# Fitting a nanobody to an ABM domain-containing protein

The surface this nanobody covers is mostly helical, mixing hydrophobic and charged side chains, with a little strand and loop alongside. It belongs to an ABM domain-containing protein from Bacillota.

Target sequence: MIKIVAKNTIKIEEKETYIKLAKELIEKSRQEAGCISYSLFEDLNDESVLTFIEEWQDQKAIDLHNNSDHFKLLFPLLVNLSVGSFEVNLYKEV

Starting nanobody: EVQLVESGGGLVQPGGSLTLSCAASGFIFTENVFAWYRQAPGKKRELVAGIVDSGSTEYMDSVKGRFTISRDNAKNSVYLQMNSLRAEDTAVYYCARFRVPSPYPGKLDVSWGQGTLVTVSS

In silico complex, binder last:
């Protein structure tokens, strides 16, 4: 099991649009066989910080996700609504 | 160098139709995601529709059912068919190309065209 934490600071005026597109990414990603969980969270101290927290069976499942039509379409559209760079970290349980 | 050239804008009456074109050069067309954006006077630039290499599409609710994005890989072109046009569709329309970044830390690689003006007025 691999956990992904993808932190995004968004343009506040784009938040409604961001969440709408993100919900579609979540719904389609949850249908992938290797997806254990996929959700979007708001930082309690900063409403402009939205973080995807994902769990995948293995790296092969992540590679399939990154090559999916829904990821390829929605990921760049979401990043375009963000300010600055995005932060993605991968974890394994110890 | 990546170049995106929009065309097909103009003046049209409400209920009318237009087809916008985006001619692309300077990159491998089939490995990119394309989108149409628009910017109305006094408004921010907003997403209209997007399309991936496989032909899968996404539309914003304001245009769903009225607009169709498509691509022609042989012509290195992206299109936006706009039907049932309304006054609120008046905007400068921009073609955008996205190179899909690594899912790891990095910057989005985006290219924009110059825009084409669409005016919907009686």
């Amino acid at each position: 099991m691999i956990k992904i934490v993808a932190k995004n600071t968004i343009k506040i005026e784009e938040k409604e649009t961001y969440i709408k597109l993100a919900k579609e990414l979540i719904e389609k990603s949850r249908q992938e066989a290797g997806c254990i969980s996929y959700s979007l969270f708001e930082d309690l101290n900063d409403e402009s910080v939205l973080t995807f927290i994902e769990e995948w069976q293995d790296q092969k499942a992540i590679d399939l996700h990154n090559n999916s039509d829904h990821f390829k379409l929605l990921f760049p559209l979401l990043v375009n609504l963000s300010v600055g760079s995005f932060e993605v970290n991968l974890y394994k349980e110890v | 160098e990546v170049q995106l050239v929009e065309s097909g804008g103009g003046l049209v009456q409400p209920g009318g139709s237009l087809t916008l074109s985006c001619a692309a050069s300077g990159f491998i067309f089939t490995e990119n995601v394309f989108a149409w954006y628009r910017q109305a006077p006094g408004k921010k630039r907003e997403l209209v529709a997007g399309i991936v290499d496989s032909g899968s599409t996404e539309y914003m609710d304001s245009v769903k059912g009225r607009f169709t994005i498509s691509r022609d890989n042989a012509k290195n072109s992206v299109y936006l068919q706009m039907n049932s046009l309304r006054a609120e569709d008046t905007a400068v329309y921009y073609c955008a190309r996205f190179r899909v970044p690594s899912p790891y830390p990095g910057k989005l690689d985006v290219s924009w065209g110059q825009g084409t003006l669409v005016t919907v007025s009686s």

All structures and binding changes here are computational predictions, not laboratory observations. Residues are numbered sequentially along each chain, without an antibody numbering scheme. Every substitution is made in the binder, and each trial is compared with the parent sequence, the best design up to that point.

## Trial 1

Q: In CDR2, Val52 rests against target Asp69, Lys72 and Leu73; in CDR3, Tyr104 grazes target Phe86. Do p.Val52Lys and p.Tyr104Pro together improve or spoil predicted binding?

A: They spoil it. Lys52 leaves Asp69, Pro104 has no lasting contact, and binder Asp53 loses its salt bridge to target Lys72, although contacts form elsewhere. Placing lysine beside lysine may be costly, but the proline could also contribute.

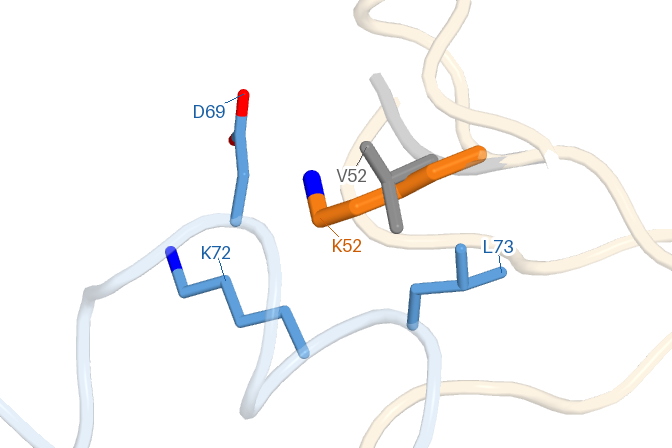
The p.Val52Lys site, with the old side chain gray, the new one orange, and target Asp69, Lys72 and Leu73 blue. The close-ups each come from a single predicted structure, whose polar contacts are dashed; the text counts only contacts that most of the models share.

## Trial 2

Q: Asp53 in CDR2 pairs with target Lys72 but lies near the like-charged target Asp69. How does predicted affinity change with p.Asp53Trp?

A: It holds steady, and the parent sequence stays. Trp53 makes no stable contact, so losing an attraction and a repulsion may roughly cancel.

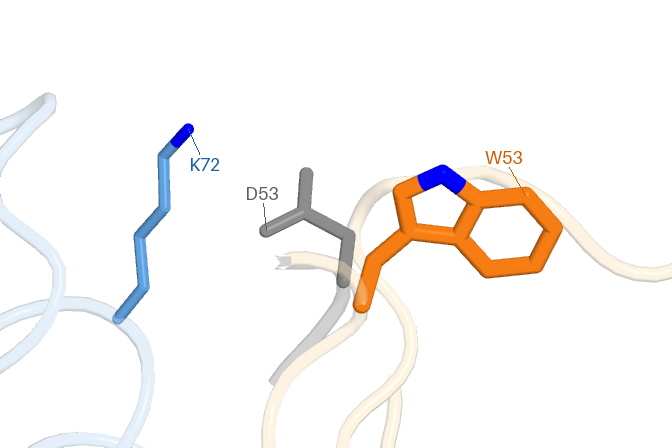
The p.Asp53Trp site with target Lys72.

## Trial 3

Q: In CDR2, Ser56 hydrogen-bonds to target Asp69, while Glu58 touches target Leu73 and Leu74 near Glu24. What is the binding outcome of p.Ser56Lys with p.Glu58Trp?

A: A predicted reduction. Lys56 touches Asp69 without the hydrogen bond, and Trp58 trades Leu74 for target Leu21. Either loss might outweigh the relief of separating two negative charges.

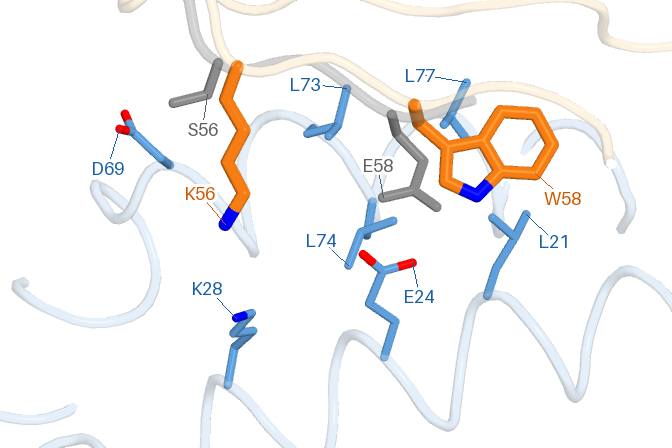
The p.Ser56Lys and p.Glu58Trp sites with target Leu21, Glu24, Asp69, Leu73 and Leu74.

## Trial 4

Q: Binder Tyr104 only brushes target Phe86. Does p.Tyr104Phe help or harm modelled binding?

A: It seems to do neither. Phe104 makes the same faint contact, suggesting that the hydroxyl adds little in this parent sequence.

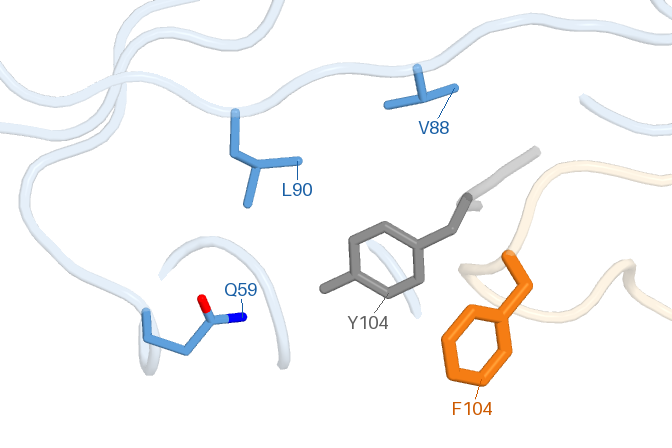
The p.Tyr104Phe site with target Gln59, Val88 and Leu90.

## Trial 5

Q: Phe98 in CDR3 lies against the target's helical Pro76, Leu77 and Asn80. What does p.Phe98Trp do to predicted affinity?

A: It falls sharply. Trp98 hydrogen-bonds to the backbone of target Lys72 but keeps only Pro76 of the former partners. The larger ring probably fits this patch poorly.

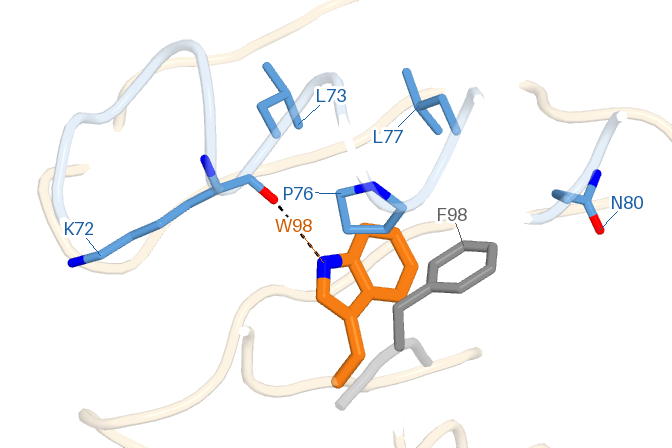
The p.Phe98Trp site with target Lys72, Pro76, Leu77 and Asn80.

## Trial 6

Q: In CDR2, Gly50 scarcely reaches target Leu73, and Glu58 sits near target Glu24. What comes of p.Gly50Leu with p.Glu58Lys?

A: No meaningful shift in predicted binding. Leu50 meets target Leu73 and Leu77, and Lys58 forms a salt bridge with Glu24. However, the binder moves, breaking the links from its Tyr37 to target Asn80 and its Asp61 to target Lys20. Gains and losses plausibly balance.

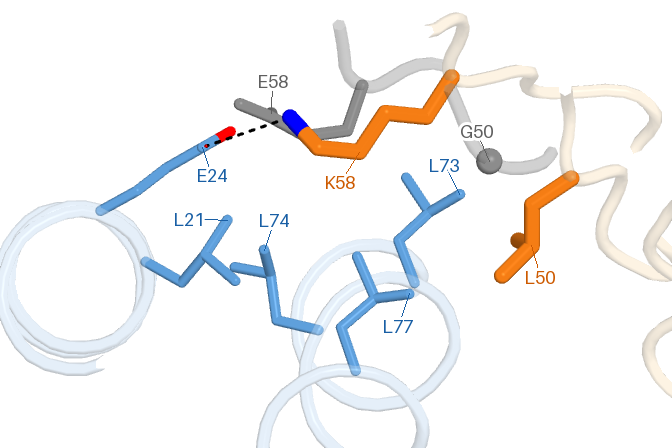
The p.Gly50Leu and p.Glu58Lys sites with target Glu24, Leu73, Leu74 and Leu77.

## Trial 7

Q: Binder Phe98 spans target Pro76, Leu77 and Asn80. Is p.Phe98Val expected to improve or spoil binding?

A: It is expected to spoil it badly. Val98 reaches only Pro76, the binder shifts, and its framework loses bonds to target Asn80 and Glu14. Valine is probably too short to fill the space.

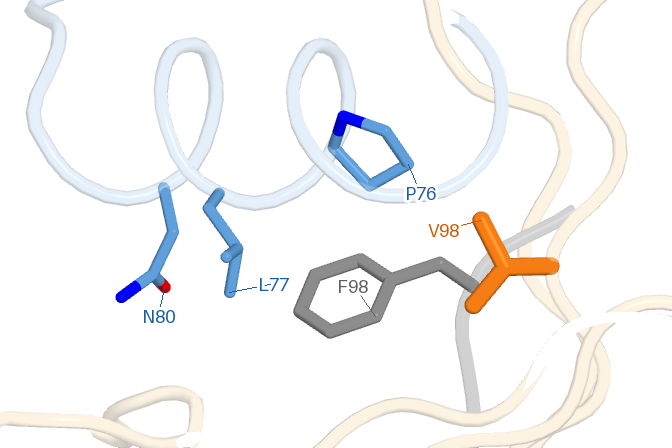
The p.Phe98Val site with target Pro76, Leu77 and Asn80.

## Trial 8

Q: Binder Tyr104 skims target Phe86. How does predicted affinity respond to p.Tyr104Thr?

A: It stays level. Thr104 has no persistent contact, so the aromatic ring itself appears dispensable in this setting.

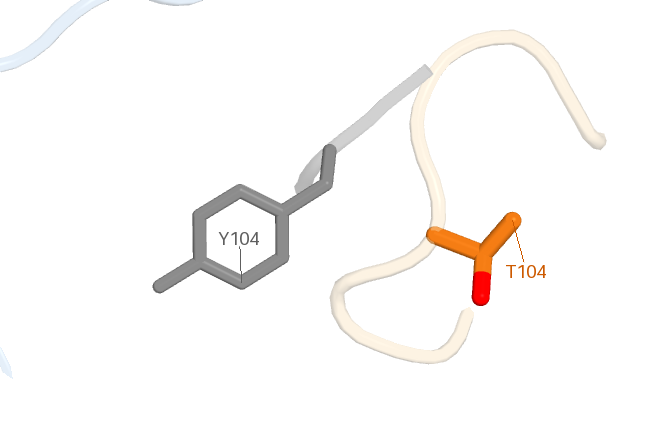
The p.Tyr104Thr site, with the old binder overlaid on the new pose.

## Trial 9

Q: Phe34 in CDR1 has no stable target contact, and Thr57 in CDR2 grazes target Leu73. What is the outcome of p.Phe34Met with p.Thr57Ala?

A: A predicted improvement, and both enter the parent sequence. Neither residue gains contacts, but binder Pro103 and Tyr104 now meet target Phe71 and Val88, respectively. The loops may settle differently, though neither substitution can be credited alone.

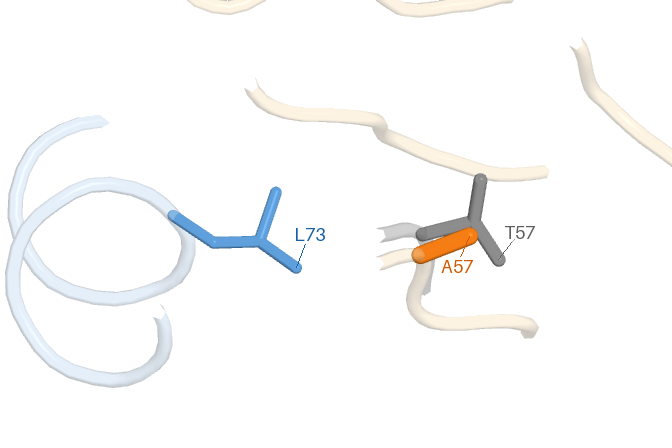
The p.Thr57Ala site with target Leu73.

## Trial 10

Q: Binder Gly50 lies at the edge of contact with target Leu73. Does p.Gly50Ile strengthen or weaken predicted binding?

A: It weakens it. Ile50 contacts target Leu73, Pro76 and Leu77, but the binder moves and its Tyr37 loses the hydrogen bond to target Asn80. The Leu50 variant shares that movement and loss, suggesting that bulk here displaces the binder.

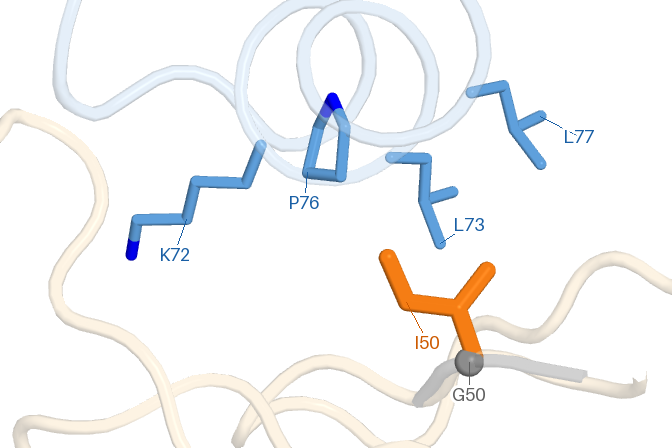
The p.Gly50Ile site with target Lys72, Leu73, Pro76 and Leu77, the old binder overlaid on the new pose.

## Trial 11

Q: Binder Val52 touches target Asp69, Lys72 and Leu73, while Leu108 in CDR3 touches target Pro76, Val79 and Asn80. How do p.Val52Glu and p.Leu108Phe change predicted affinity?

A: It drops steeply. Glu52 loses Lys72 and brings negative charge beside Asp69, while Phe108 retains only Val79. Repulsion and poorer packing may both contribute.

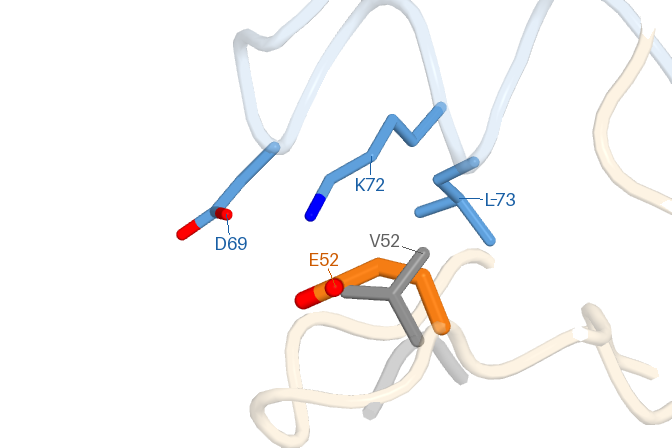
The p.Val52Glu site with target Asp69, Lys72 and Leu73.

## Trial 12

Q: Binder Phe98 sits against target Pro76, Leu77 and Asn80. What follows from p.Phe98Tyr?

A: A large reduction in predicted binding. Like tryptophan, tyrosine hydrogen-bonds to the backbone of target Lys72 and gives up Leu77 and Asn80. Accommodating the hydroxyl may draw the ring out of place.

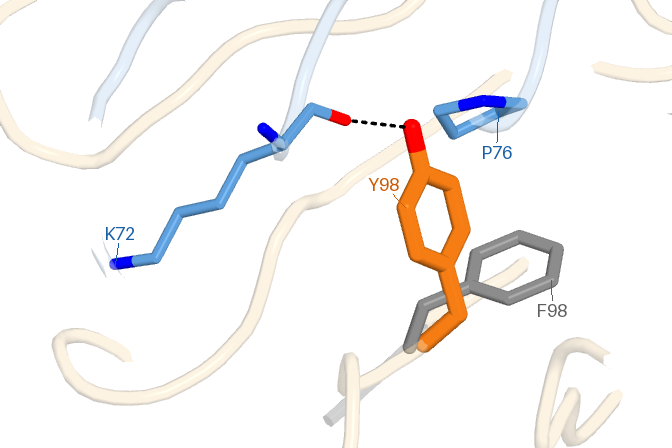
The p.Phe98Tyr site with target Lys72 and Pro76, the old binder overlaid on the new pose.

## Trial 13

Q: Binder Leu108 meets target Pro76, Val79 and Asn80. Does p.Leu108Phe alone improve or spoil computed binding?

A: It spoils it. Phe108 keeps the same partners, so the contacts do not explain why. The decline is smaller than in trial 11, suggesting that Glu52 adds harm there.

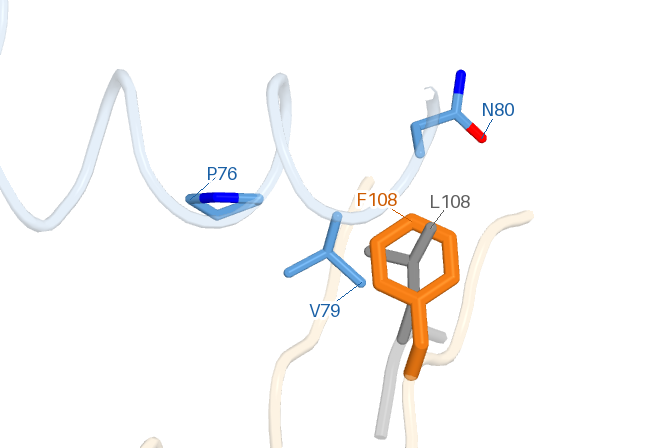
The p.Leu108Phe site with target Pro76, Val79 and Asn80.

## Trial 14

Q: Pro105 in CDR3 makes no lasting contact with the target. What happens to predicted affinity with p.Pro105Ser?

A: It rises, and Ser105 joins the parent sequence. Serine brushes target Phe86, which binder Val100 now also contacts. Removing proline's backbone constraint may let the loop fit more closely.

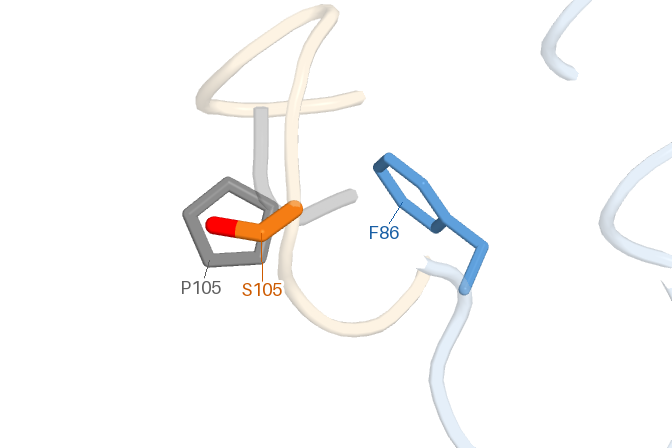
The p.Pro105Ser site with target Phe86.

## Trial 15

Q: Ile51 in CDR2 lightly touches target Leu73, as binder Ser105 does target Phe86. What is the outcome of p.Ile51Phe with p.Ser105Lys?

A: A large predicted reduction. Phe51 still only grazes Leu73, Lys105 meets target Glu87, and binder Asp53 loses its bridge to target Lys72. The bulkier ring might disturb CDR2, but the contacts leave the size of the drop unexplained.

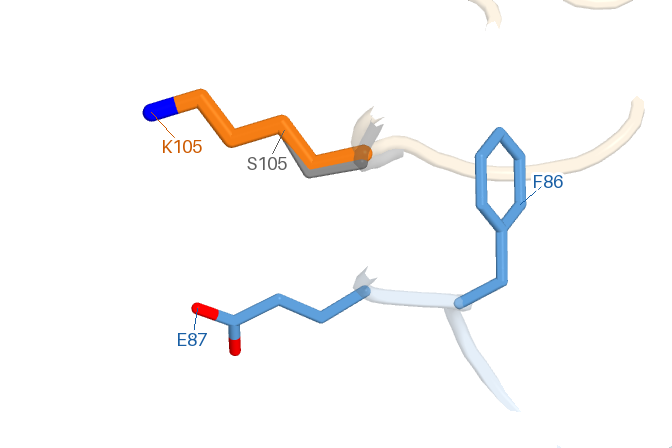
The p.Ser105Lys site with target Phe86 and Glu87.

## Trial 16

Q: Binder Glu58 now touches target Glu24, Leu73 and Leu74, and binder Phe98 touches target Leu77 and Asn80. Do p.Glu58Thr and p.Phe98Leu improve or spoil predicted binding?

A: They improve it, and both are carried forward. Thr58 hydrogen-bonds to Glu24 while keeping both leucines, and Leu98 reaches target Pro76, Leu77 and Asn80. Binder Tyr59 and Met60 also engage target Lys20. Relieved repulsion and a well-fitting leucine are plausible reasons, but their shares cannot be separated.

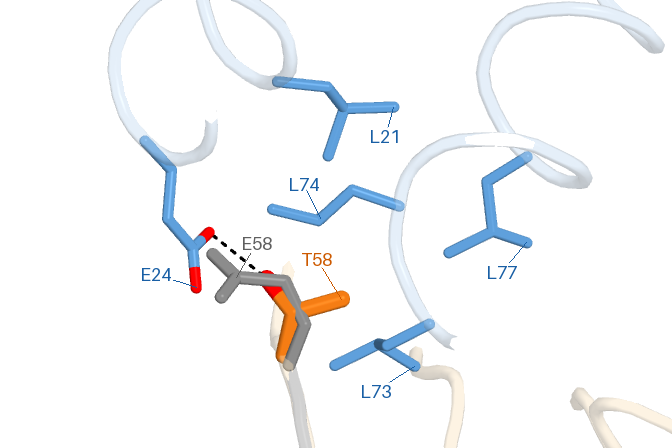
The p.Glu58Thr site with target Glu24, Leu73 and Leu74.

## Trial 17

Q: In CDR3, Val100 nestles against target Phe75, Pro76 and Val79, while Leu108 now touches only target Asn80. How does predicted affinity change with p.Val100Lys and p.Leu108Tyr?

A: It falls greatly. Lys100 has no stable contact, and Tyr108 leaves Asn80 to take over valine's partners. A charged side chain probably suits this hydrophobic patch poorly, and the ring at 108 may add its own cost.

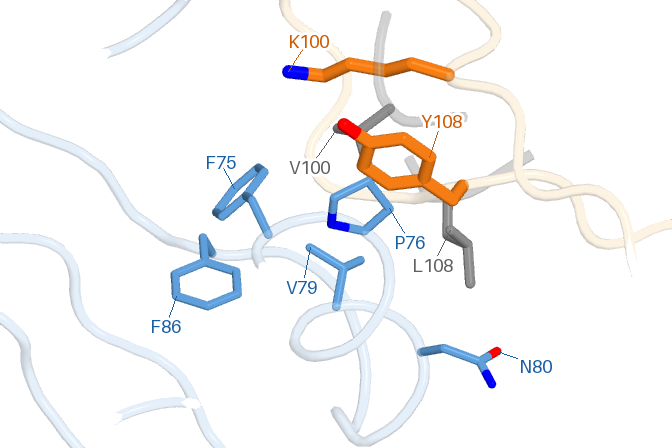
The p.Val100Lys and p.Leu108Tyr sites with target Phe75, Pro76, Val79 and Asn80.

## The resulting design

The best design comes from trial 16 and carries p.Phe34Met, p.Thr57Ala, p.Glu58Thr, p.Phe98Leu and p.Pro105Ser. Its predicted binding is far better than the starting nanobody's, and its interface is modelled with confidence.

Final sequence: EVQLVESGGGLVQPGGSLTLSCAASGFIFTENVMAWYRQAPGKKRELVAGIVDSGSATYMDSVKGRFTISRDNAKNSVYLQMNSLRAEDTAVYYCARLRVPSPYSGKLDVSWGQGTLVTVSS

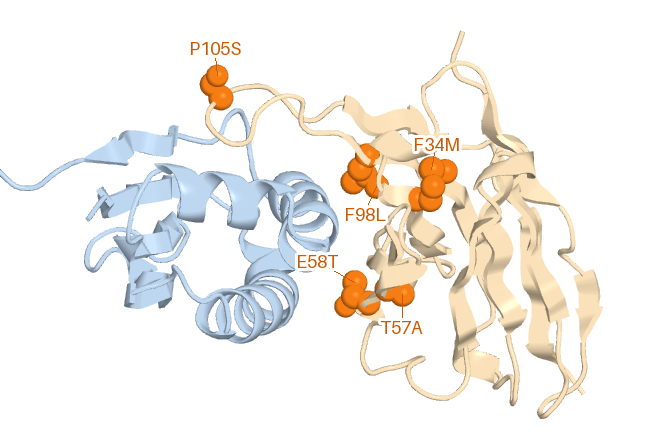
The whole final complex, with the target pale blue, the binder pale orange, and side chains that differ from the start as orange spheres.

## What this target wants

The predictions favor moderately sized hydrophobic side chains over the target's helical stretch from Leu73 to Asn80, supplied by binder Val33, Leu47, Val52, Leu98, Val100 and Leu108. Position 98 is particularly selective: leucine and phenylalanine are accommodated, while valine, tyrosine and tryptophan fare much worse.

Around that core, the favored design uses small hydroxyl-bearing residues against acidic ones, with binder Ser54 and Ser56 at target Asp69 and binder Thr58 at target Glu24. Its framework Tyr37 and Asp61 hold target Asn80 and Lys20, respectively. Binder residues with little direct contact matter too: the predictions prefer serine to proline at 105 and favor Met34 with Ala57 as a pair. Positions 53 and 104 tolerate the single substitutions tried in the starting nanobody.

The predictions argue against bulk at binder position 50 and an aromatic ring at 108. They also discourage charge at 52 or 100, though that evidence comes only from paired substitutions. A new hydrogen bond or salt bridge is not expected to help when it comes at the cost of the surrounding fit.